# Editing a nanobody against a DUF3293 protein

The target is a DUF3293 domain-containing protein from Nevskiaceae.

Target sequence: MNIKIDRQKLEEAYNNTDYRVLLPRNALTLRIGEYDAAAESSLFKHCDIQESWAIITPCNPNSEKTDDDANLAALTRLRQELEVVGLRYFTAINQSPDGEWPEHGYLVADPEPAKAKALGRRYRQNAFVSGTKGEAPKLIWLL

Starting nanobody, numbered sequentially along the chain: QVQLQESGGGLVQPGGSLRLSCAASGTILSKNSVGWYRQAPGKERELVASILIYDVKAYAESVEGRFTISRDNVKNTLYLQMNSLKPEDTAMYYCRDTLVDSWGQGTQVTVSS

Structure prediction before any mutation:
């Protein structure tokens, strides 16, 4: 059973999304393909990131809109998993431009790439956003 | 109470067309992920077409290019335009609202010469 998703339209939506990271006294906005040295410096400093980060959301698996209680339960499971494996994480909110419900998730500091992909796949995400020092945030496809 | 009611099925010759409708009440289709599924005798229910977040559309490979999913937000109705129908498209077709995990009762499509 092979499913063909309009990947171009989904990518456009992701590229137009604000990826907000909530810190104790600050909020930073990241966007795919837009390098912002000041935002990077602040993010790496406040989150103690050495090399890279990934924003992982467990919400709306398969890009299907999912009820708030189910998304909250998934968010709790992801947070607990991050704590068990000892990865540092920070609250993130993905805000789309079309007024849909924001997707909550976590910015994960310095995850191994394979681990970030495994997390995204476990929660049946089509993609996630990752950043590496000195580079613009980029979309990582899991399809 | 969410209710989904399919209509538009019938008997059609190979190469023909049908348009299925799914009227919804108790839910707002324009704000949910919604889709069409089908089940042939002796087979599992399978996805045919869906509208995901950001109005992104997905199709089973077997129907891509032949079927078009759409919705009318004023009428709160989901559609499936089925063109170039084949005998293997014969099945009971169901409407689903994924957000509330609700299904319609189904409408039969039979493609036979």
């Amino acid at each position: 059973m092979n499913i063909k998703i309009d990947r171009q339209k989904l990518e456009e939506a992701y590229n137009n999304t604000d990826y907000r990271v909530l810190l104790p006294r600050n909020a930073l906005t990241l966007r795919i393909g837009e390098y912002d040295a000041a935002a990077e410096s602040s993010l790496f400093k406040h989150c103690d990131i050495q090399e890279s980060w990934a924003i992982i959301t467990p919400c709306n698996p398969n890009s299907e809109k999912t009820d708030d209680d189910a998304n909250l339960a998934a968010l709790t499971r992801l947070r607990q998993e991050l704590e068990v494996v000892g990865l540092r994480y920070f609250t993130a909110i993905n805000q789309s431009p079309d007024g849909e419900w924001p997707e909550h998730g976590y910015l994960v500091a310095d995850p191994e790439p394979a681990k970030a992909k495994a997390l995204g796949r476990r929660y049946r995400q089509n993609a996630f956003v990752s950043g590496t020092k000195g580079e613009a945030p980029k979309l990582i496809w899991l399809l | 109470q969410v209710q989904l009611q399919e209509s538009g099925g019938g008997l059609v010759q190979p190469g023909g067309s049908l348009r299925l409708s799914c009227a919804a009440s108790g839910t707002i289709l324009s704000k949910n992920s919604v889709g069409w599924y089908r089940q042939a005798p002796g087979k599992e229910r399978e996805l045919v077409a869906s509208i995901l977040i950001y109005d992104v559309k997905a199709y089973a490979e077997s129907v891509e290019g032949r079927f078009t999913i759409s919705r009318d937000n004023v009428k709160n109705t989901l559609y499936l335009q089925m063109n170039s129908l084949k005998p293997e498209d014969t099945a009971m077709y169901y409407c689903r609202d994924t957000l509330v995990d609700s299904w319609g009762q189904g409408t039969q499509v039979t493609v036979s010469s």

All structures and binding outcomes here come from computation, not experiment.

## 1. Positions 59 and 99

What comes of changing the binder's tyrosine 59 to glutamate in CDR2 and leucine 99 to aspartate in CDR3?

Result: The design ranks lower, so the starting nanobody remains the working design. Glu59 keeps the backbone hydrogen bond to target Lys4. Leu99 lies against target Lys65, Thr66 and Asp67, whereas Asp99 reaches only Lys65, forming a salt bridge. That charge pair may not repay the lost packing, though either edit could be responsible.

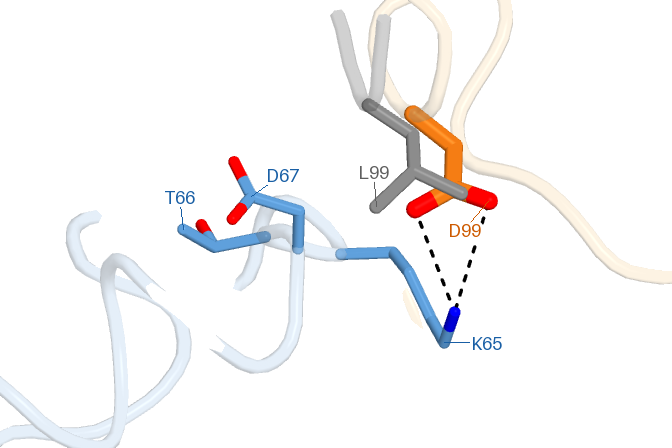
Leucine 99 (old side chain, gray) to aspartate (new, orange), with target Lys65, Thr66 and Asp67 (blue). Each close-up shows one of several predicted models, with close polar atoms joined by dashes; the text counts only contacts that most of the models share.

## 2. Positions 54 and 98

How does the binder fare with tyrosine 54 to lysine in CDR2 and threonine 98 to asparagine in CDR3?

Result: It ranks far lower. Tyr54 rests on target helix residues Leu10, Ala13 and Tyr14, while Thr98 only grazes target Glu64 and Lys65. The edited binder cannot be placed reliably. Lysine plausibly suits that hydrophobic patch poorly, but its effect is not isolated.

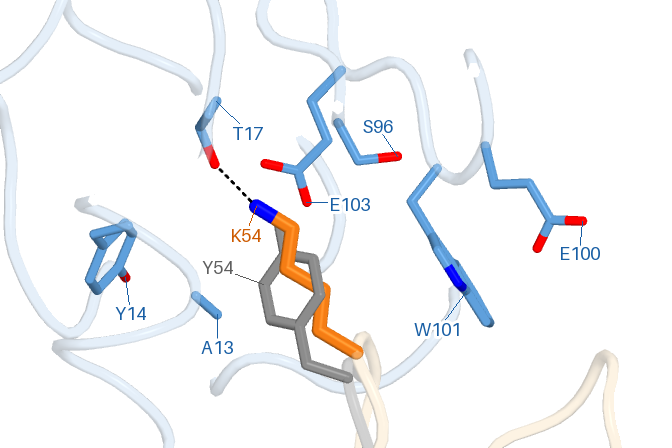
Tyrosine 54 to lysine, with target Ala13, Tyr14 and Glu103.

## 3. Positions 33 and 57

What about serine 33 to glutamate in CDR1, with lysine 57 to histidine in CDR2?

Result: The pair is predicted to weaken binding greatly. Ser33 fits against target Glu64 and Lys65 and hydrogen-bonds to the Lys65 backbone, while Lys57 pairs backbones with target Asp6. No dependable pose emerges afterward. Glutamate may crowd the target loop or repel its Glu64, though histidine could contribute.

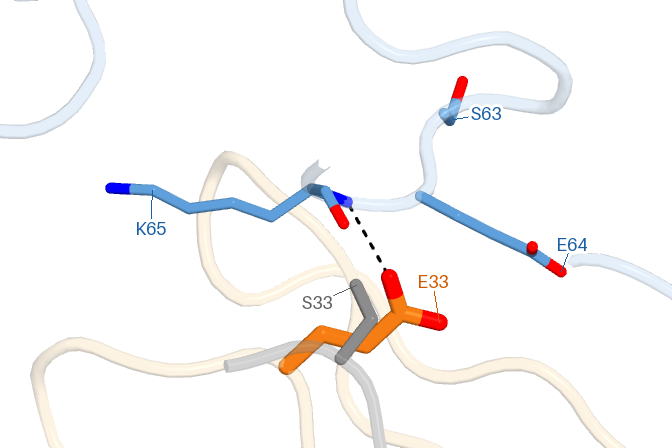
Serine 33 to glutamate, with target Ser63, Glu64 and Lys65.

## 4. Position 33

What does serine 33 to lysine do alone?

Result: The design is far less likely to bind, by the model. Serine's close fit against target Glu64 and Lys65 gives way to an uncertain pose. Lysine could complement target Glu64 in charge, so the trouble may be its length.

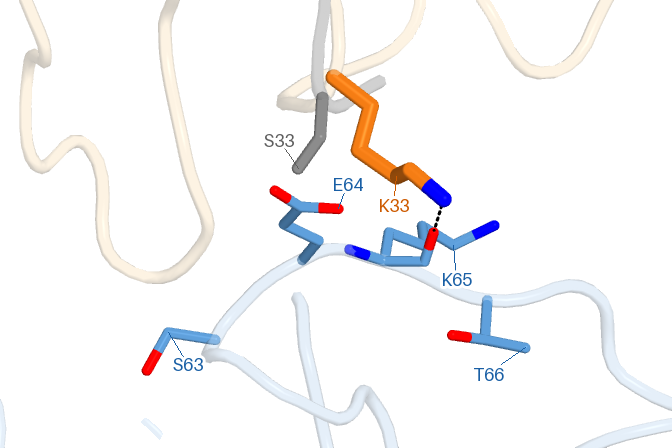
Serine 33 to lysine, with target Ser63 through Thr66.

## 5. Position 53

What follows from isoleucine 53 to leucine in CDR2?

Result: The edit is predicted to strengthen binding and enters the working design. Ile53 touches target Ser63 and Lys65, with a backbone hydrogen bond to Ser63. Leu53 keeps these contacts and adds target Asn60, Glu64 and Trp101. Branching farther from the backbone seems to fit this loop better at the same size.

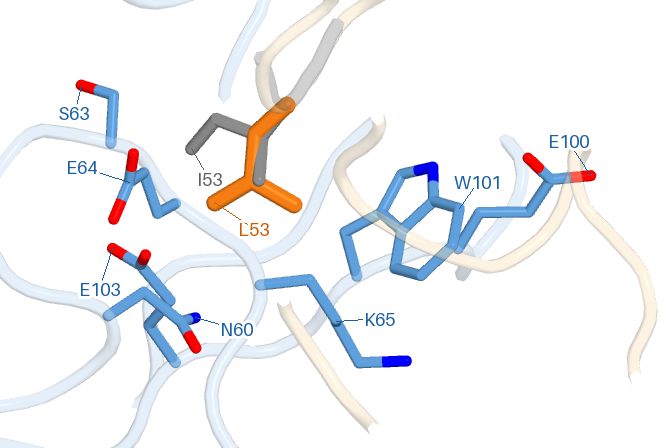
Isoleucine 53 to leucine, with target Asn60, Ser63, Glu64, Lys65 and Trp101.

## 6. Positions 33 and 54

How do serine 33 to threonine and tyrosine 54 to arginine perform together?

Result: This design ranks far below the working design. The binder shifts, and Thr33 meets target Leu143 instead of Glu64 and Lys65. Arg54 leaves target Leu10 and Ala13 for a salt bridge with target Glu64, and binder Leu53 loses its backbone bond to target Ser63. The new contacts apparently cannot replace the original fit.

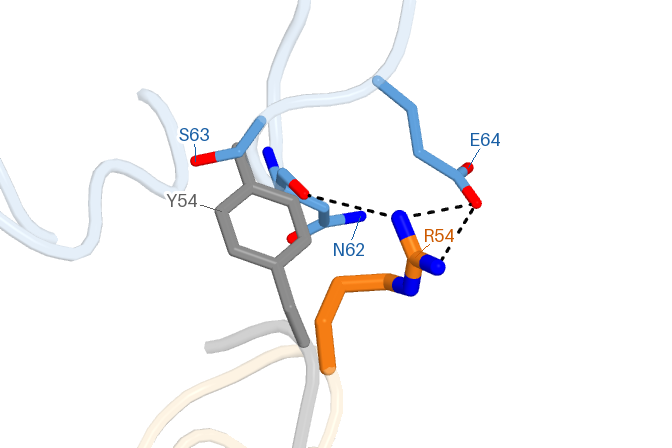
Tyrosine 54 to arginine, with target Asn62, Ser63 and Glu64, the old binder overlaid on the new pose.

## 7. Position 52

What is the effect of leucine 52 to isoleucine in CDR2?

Result: It is predicted to diminish binding, so Leu52 stays. Isoleucine keeps the contact with target Ser63 and adds target Glu64, while binder Asp55 gains a backbone hydrogen bond to target Lys9. These gains do not explain the decline.

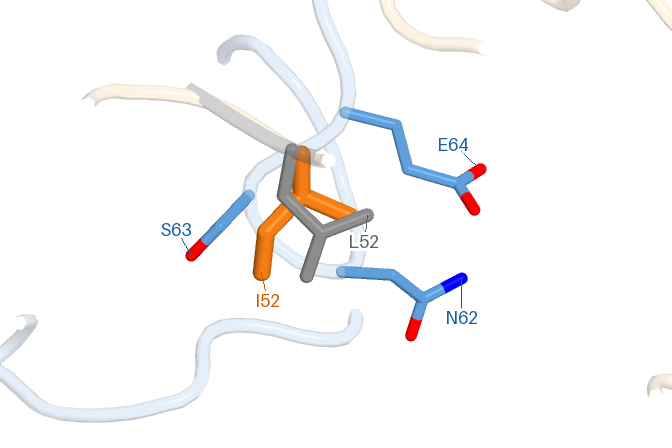
Leucine 52 to isoleucine, with target Asn62, Ser63 and Glu64.

## 8. Position 57

Where does lysine 57 to threonine leave the binder?

Result: It ranks about level with the working design, which keeps Lys57. Both residues make the same backbone hydrogen bond with target Asp6, suggesting that the main chain does the work here.

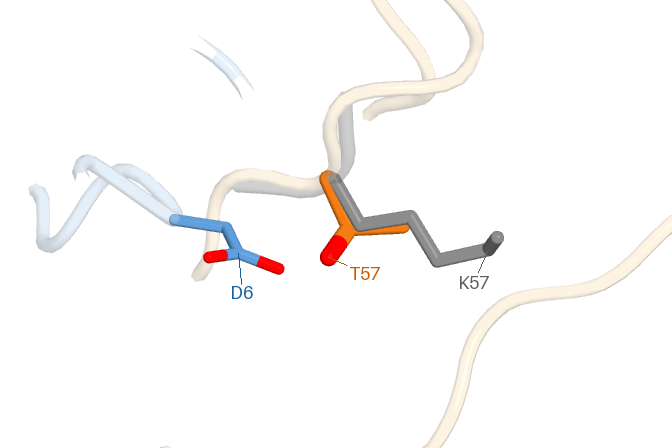
Lysine 57 to threonine, with target Asp6.

## 9. Positions 52 and 56

What happens with leucine 52 to lysine and valine 56 to arginine, both in CDR2?

Result: Binding is predicted to weaken sharply. Leu52 touches target Ser63, and Val56 nestles against target Asp6, Lys9 and Leu10, but the edited binder has no trustworthy placement. Arginine may be too bulky there, or be repelled by target Lys9, though the two edits cannot be separated.

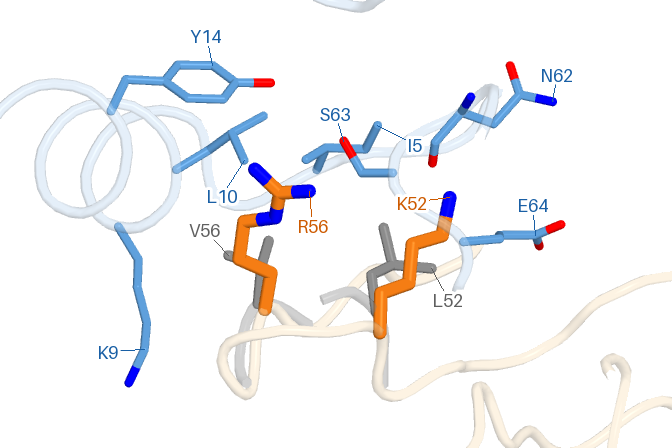
Valine 56 to arginine and leucine 52 to lysine, overlaid on the earlier pose, with target Lys9, Leu10, Ser63 and Glu64.

## 10. Positions 59 and 100

How does the binder respond to tyrosine 59 to tryptophan, plus valine 100 to threonine in CDR3?

Result: The design ranks higher, and both edits are carried forward. Trp59 retains tyrosine's backbone bond to target Lys4 and adds packing along target Lys4, Ile5 and Asp6, while the binder's framework Glu64 loses its packing against that lysine. Neither Val100 nor Thr100 steadily touches the target, so the larger ring is the likelier cause, though it is not tested alone.

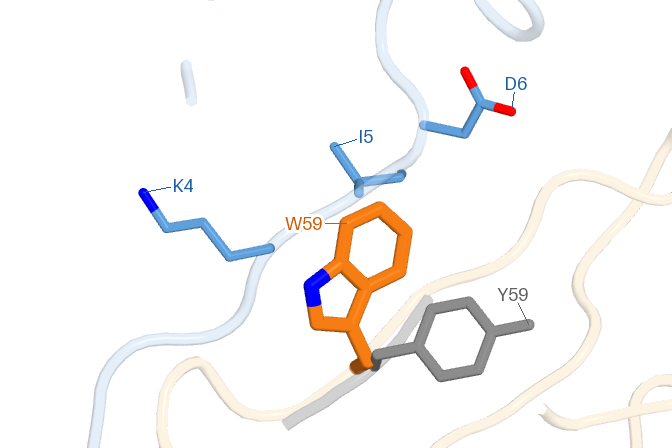
Tyrosine 59 to tryptophan, with target Lys4, Ile5 and Asp6.

## 11. Positions 53 and 57

What do leucine 53 to tyrosine and lysine 57 to glycine bring?

Result: Predicted binding is essentially unchanged, and neither edit is kept. Tyr53 trades target Asn60 and Glu64 for Glu103 and a hydrogen bond to the Pro102 backbone. Gly57 preserves the backbone bond to target Asp6, and binder Tyr54 and Asp55 gain contacts. The gains may be offset by lost loop packing or glycine's flexibility.

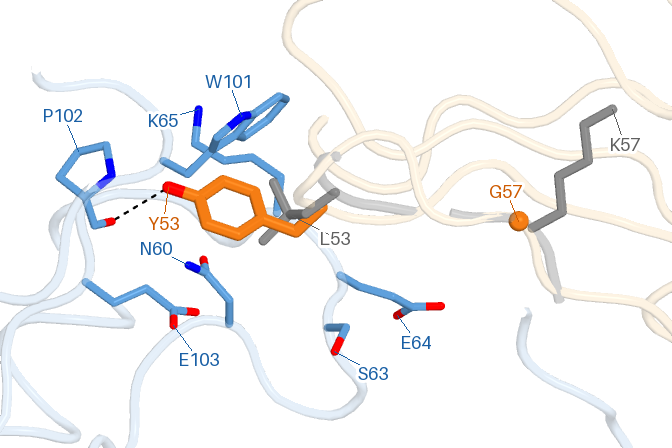
Leucine 53 to tyrosine and lysine 57 to glycine, with target Ser63, Lys65 and Trp101 through Glu103.

## 12. Positions 33 and 54

What if serine 33 to aspartate accompanies tyrosine 54 to arginine?

Result: By the model, the binder becomes much less likely to bind. Ser33 holds the target's Lys65 backbone and Tyr54 covers target Leu10 and Ala13, but no reliable complex is found once both are charged. Disturbing either the loop fit or the helix packing could account for this.

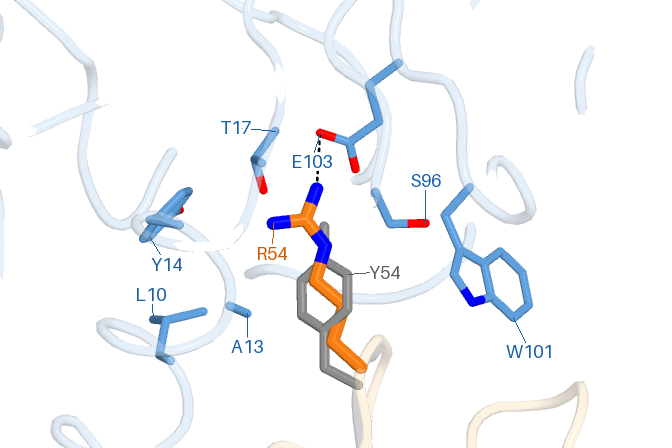
Tyrosine 54 to arginine, with target Leu10, Ala13 and Tyr14.

## 13. Position 52

How does leucine 52 to glutamate fare?

Result: The design ranks far lower. Leu52 lies against target Ile5, Ser63 and Glu64, whereas Glu52 puts a negative charge beside that same Glu64. Repulsion between the two carboxylates is the likely cost.

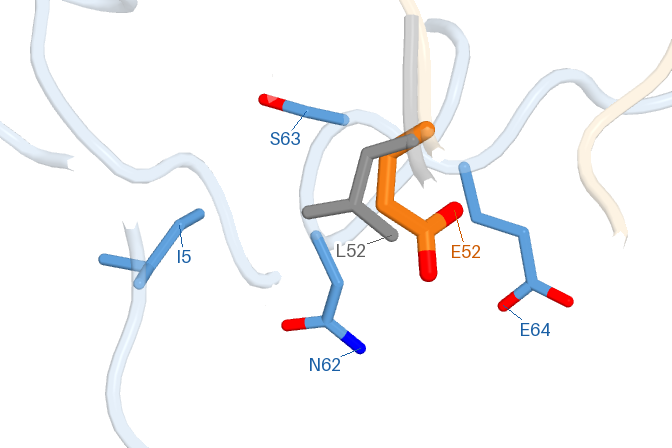
Leucine 52 to glutamate, with target Ile5, Ser63 and Glu64.

## 14. Position 58

What does alanine 58 to leucine do in CDR2?

Result: The edit is predicted to weaken binding. Ala58 just brushes the target strand from Ile3 to Ile5. Leu58 settles against both isoleucines, but binder Leu52 loses target Glu64 and binder Tyr54 loses target Leu10. The extra bulk may lever the rest of CDR2 out of position.

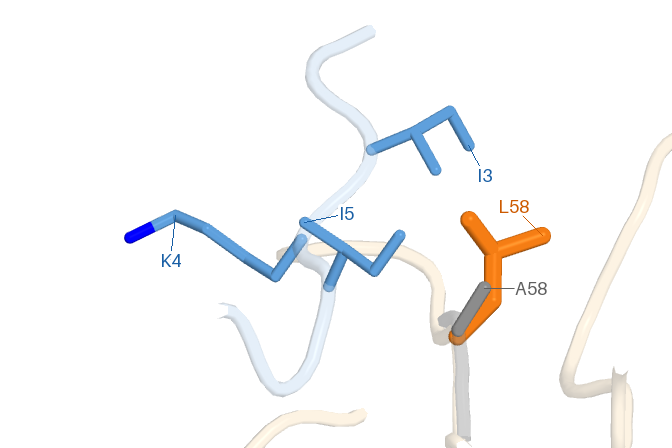
Alanine 58 to leucine, with target Ile3, Lys4 and Ile5.

## 15. Positions 52 and 98

What comes of leucine 52 to arginine with threonine 98 to serine?

Result: Together they are predicted to boost binding, and both join the working design. Arg52 gives up target Ile5 but lies along target Asn62, Ser63 and Glu64, hydrogen-bonding to the Asn62 backbone and forming a salt bridge with Glu64. Ser98 keeps threonine's contact with target Glu64 and adds a hydrogen bond to the target's Lys65 backbone. Charge pairing fits the opposite outcome with glutamate at 52, but either edit may contribute.

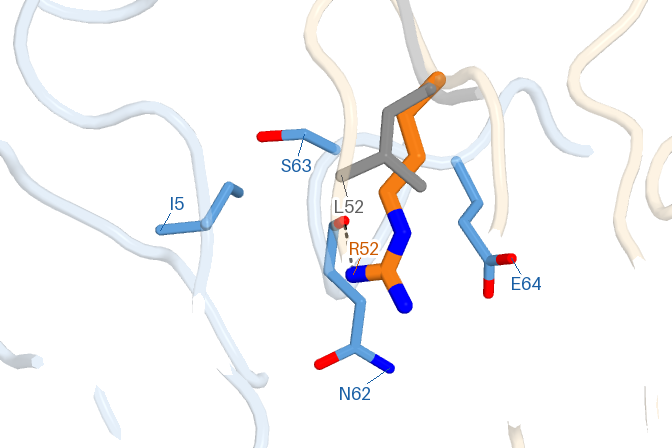
Leucine 52 to arginine, with target Asn62, Ser63 and Glu64.

## 16. Position 33

How does serine 33 to aspartate perform by itself?

Result: It ranks far lower. Asp33 retains serine's contact with target Glu64 and its bond to the target's Lys65 backbone. However, binder Ser98 loses its hold on both residues, and binder Leu99 slips off Lys65. A larger, charged side chain here apparently disturbs CDR3's fit.

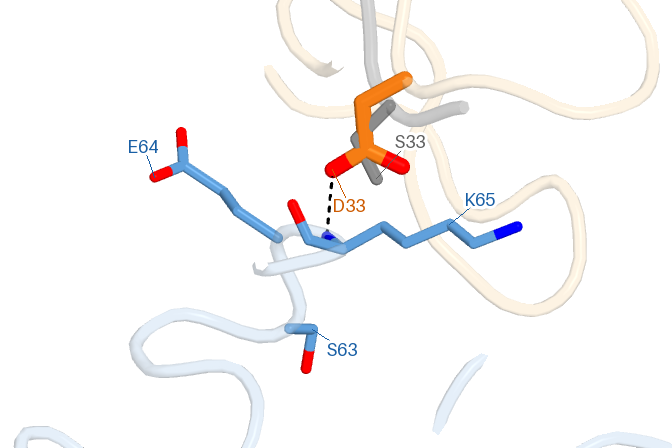
Serine 33 to aspartate, with target Ser63, Glu64 and Lys65.

## 17. Positions 53 and 96

What about leucine 53 to phenylalanine, with arginine 96 to methionine in CDR3?

Result: The pair is predicted to diminish binding greatly. Phe53 exchanges packing against target Ser63 and Glu64 for Trp101 and Glu103, keeping its backbone bond. Arg96 skims target Glu64, while Met96 makes no lasting contact. Binder Tyr54 moves from target Leu10 to Tyr14, and binder Ser98 stops packing against target Glu64. Looser loop packing or the lost positive charge could be responsible.

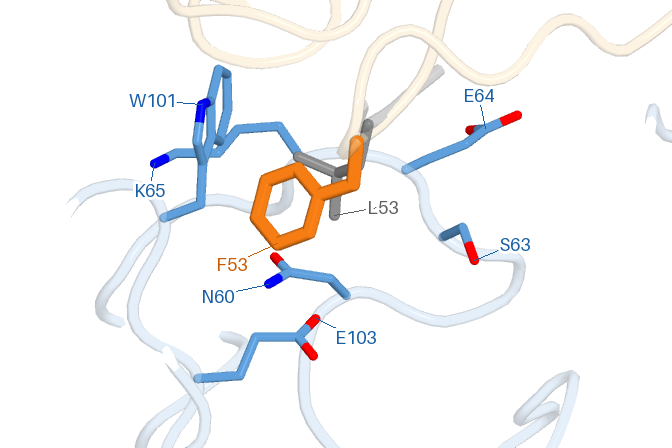
Leucine 53 to phenylalanine, with target Asn60, Lys65, Trp101 and Glu103.

## 18. Position 59

What follows from tryptophan 59 to phenylalanine?

Result: The design ranks lower, so Trp59 stays. Phe59 keeps the backbone bond to target Lys4 but loses the packing along target Lys4, Ile5 and Asp6. Binder Glu64 touches that lysine but no longer forms a salt bridge with it. The smaller ring seems unable to cover this stretch.

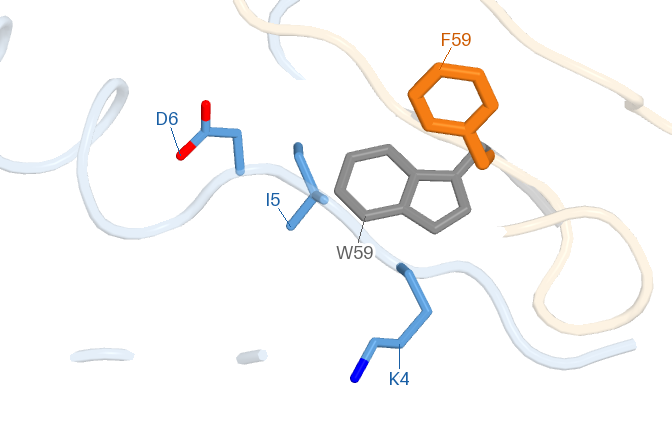
Tryptophan 59 to phenylalanine, with target Lys4, Ile5 and Asp6.

## What does this target want from a binder?

Design 15 is the best overall and ranks far higher than the start. It carries leucine 52 to arginine, isoleucine 53 to leucine, tyrosine 59 to tryptophan, threonine 98 to serine and valine 100 to threonine, and its interface is confidently predicted.

Final sequence: QVQLQESGGGLVQPGGSLRLSCAASGTILSKNSVGWYRQAPGKERELVASIRLYDVKAWAESVEGRFTISRDNVKNTLYLQMNSLKPEDTAMYYCRDSLTDSWGQGTQVTVSS

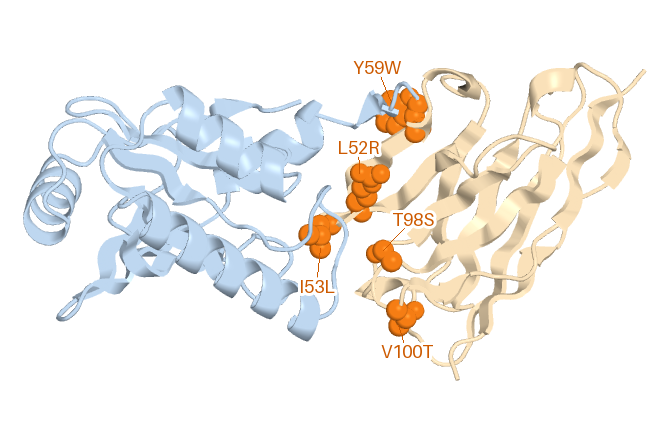
The final complex, with the target pale blue, the binder pale orange and side chains that differ from the start as orange spheres.

Along the target's N-terminal strand, the predictions favor backbone pairing of binder positions 57, 59 and 61 with target Asp6, Lys4 and Asn2. They prefer a broad tryptophan at 59 and a small alanine at 58, while 57 appears tolerant. Binder Tyr54 and Val56 supply hydrophobic cover around Leu10 on the target helix.

At the target loop from Asn60 to Asp67, the predictions favor a small serine at binder position 33, leucine at 53, and Arg52 with Ser98, which together offer a salt bridge to target Glu64 and hydrogen bonds to the loop's backbone. Binder Leu99 covers the loop's far end.

They disfavor larger residues at binder positions 33 and 58, glutamate or isoleucine at 52, and a smaller ring at 59. Positive charges at 54 or 56 and aspartate at 99 also appear only in lower-ranking designs, though always alongside another edit.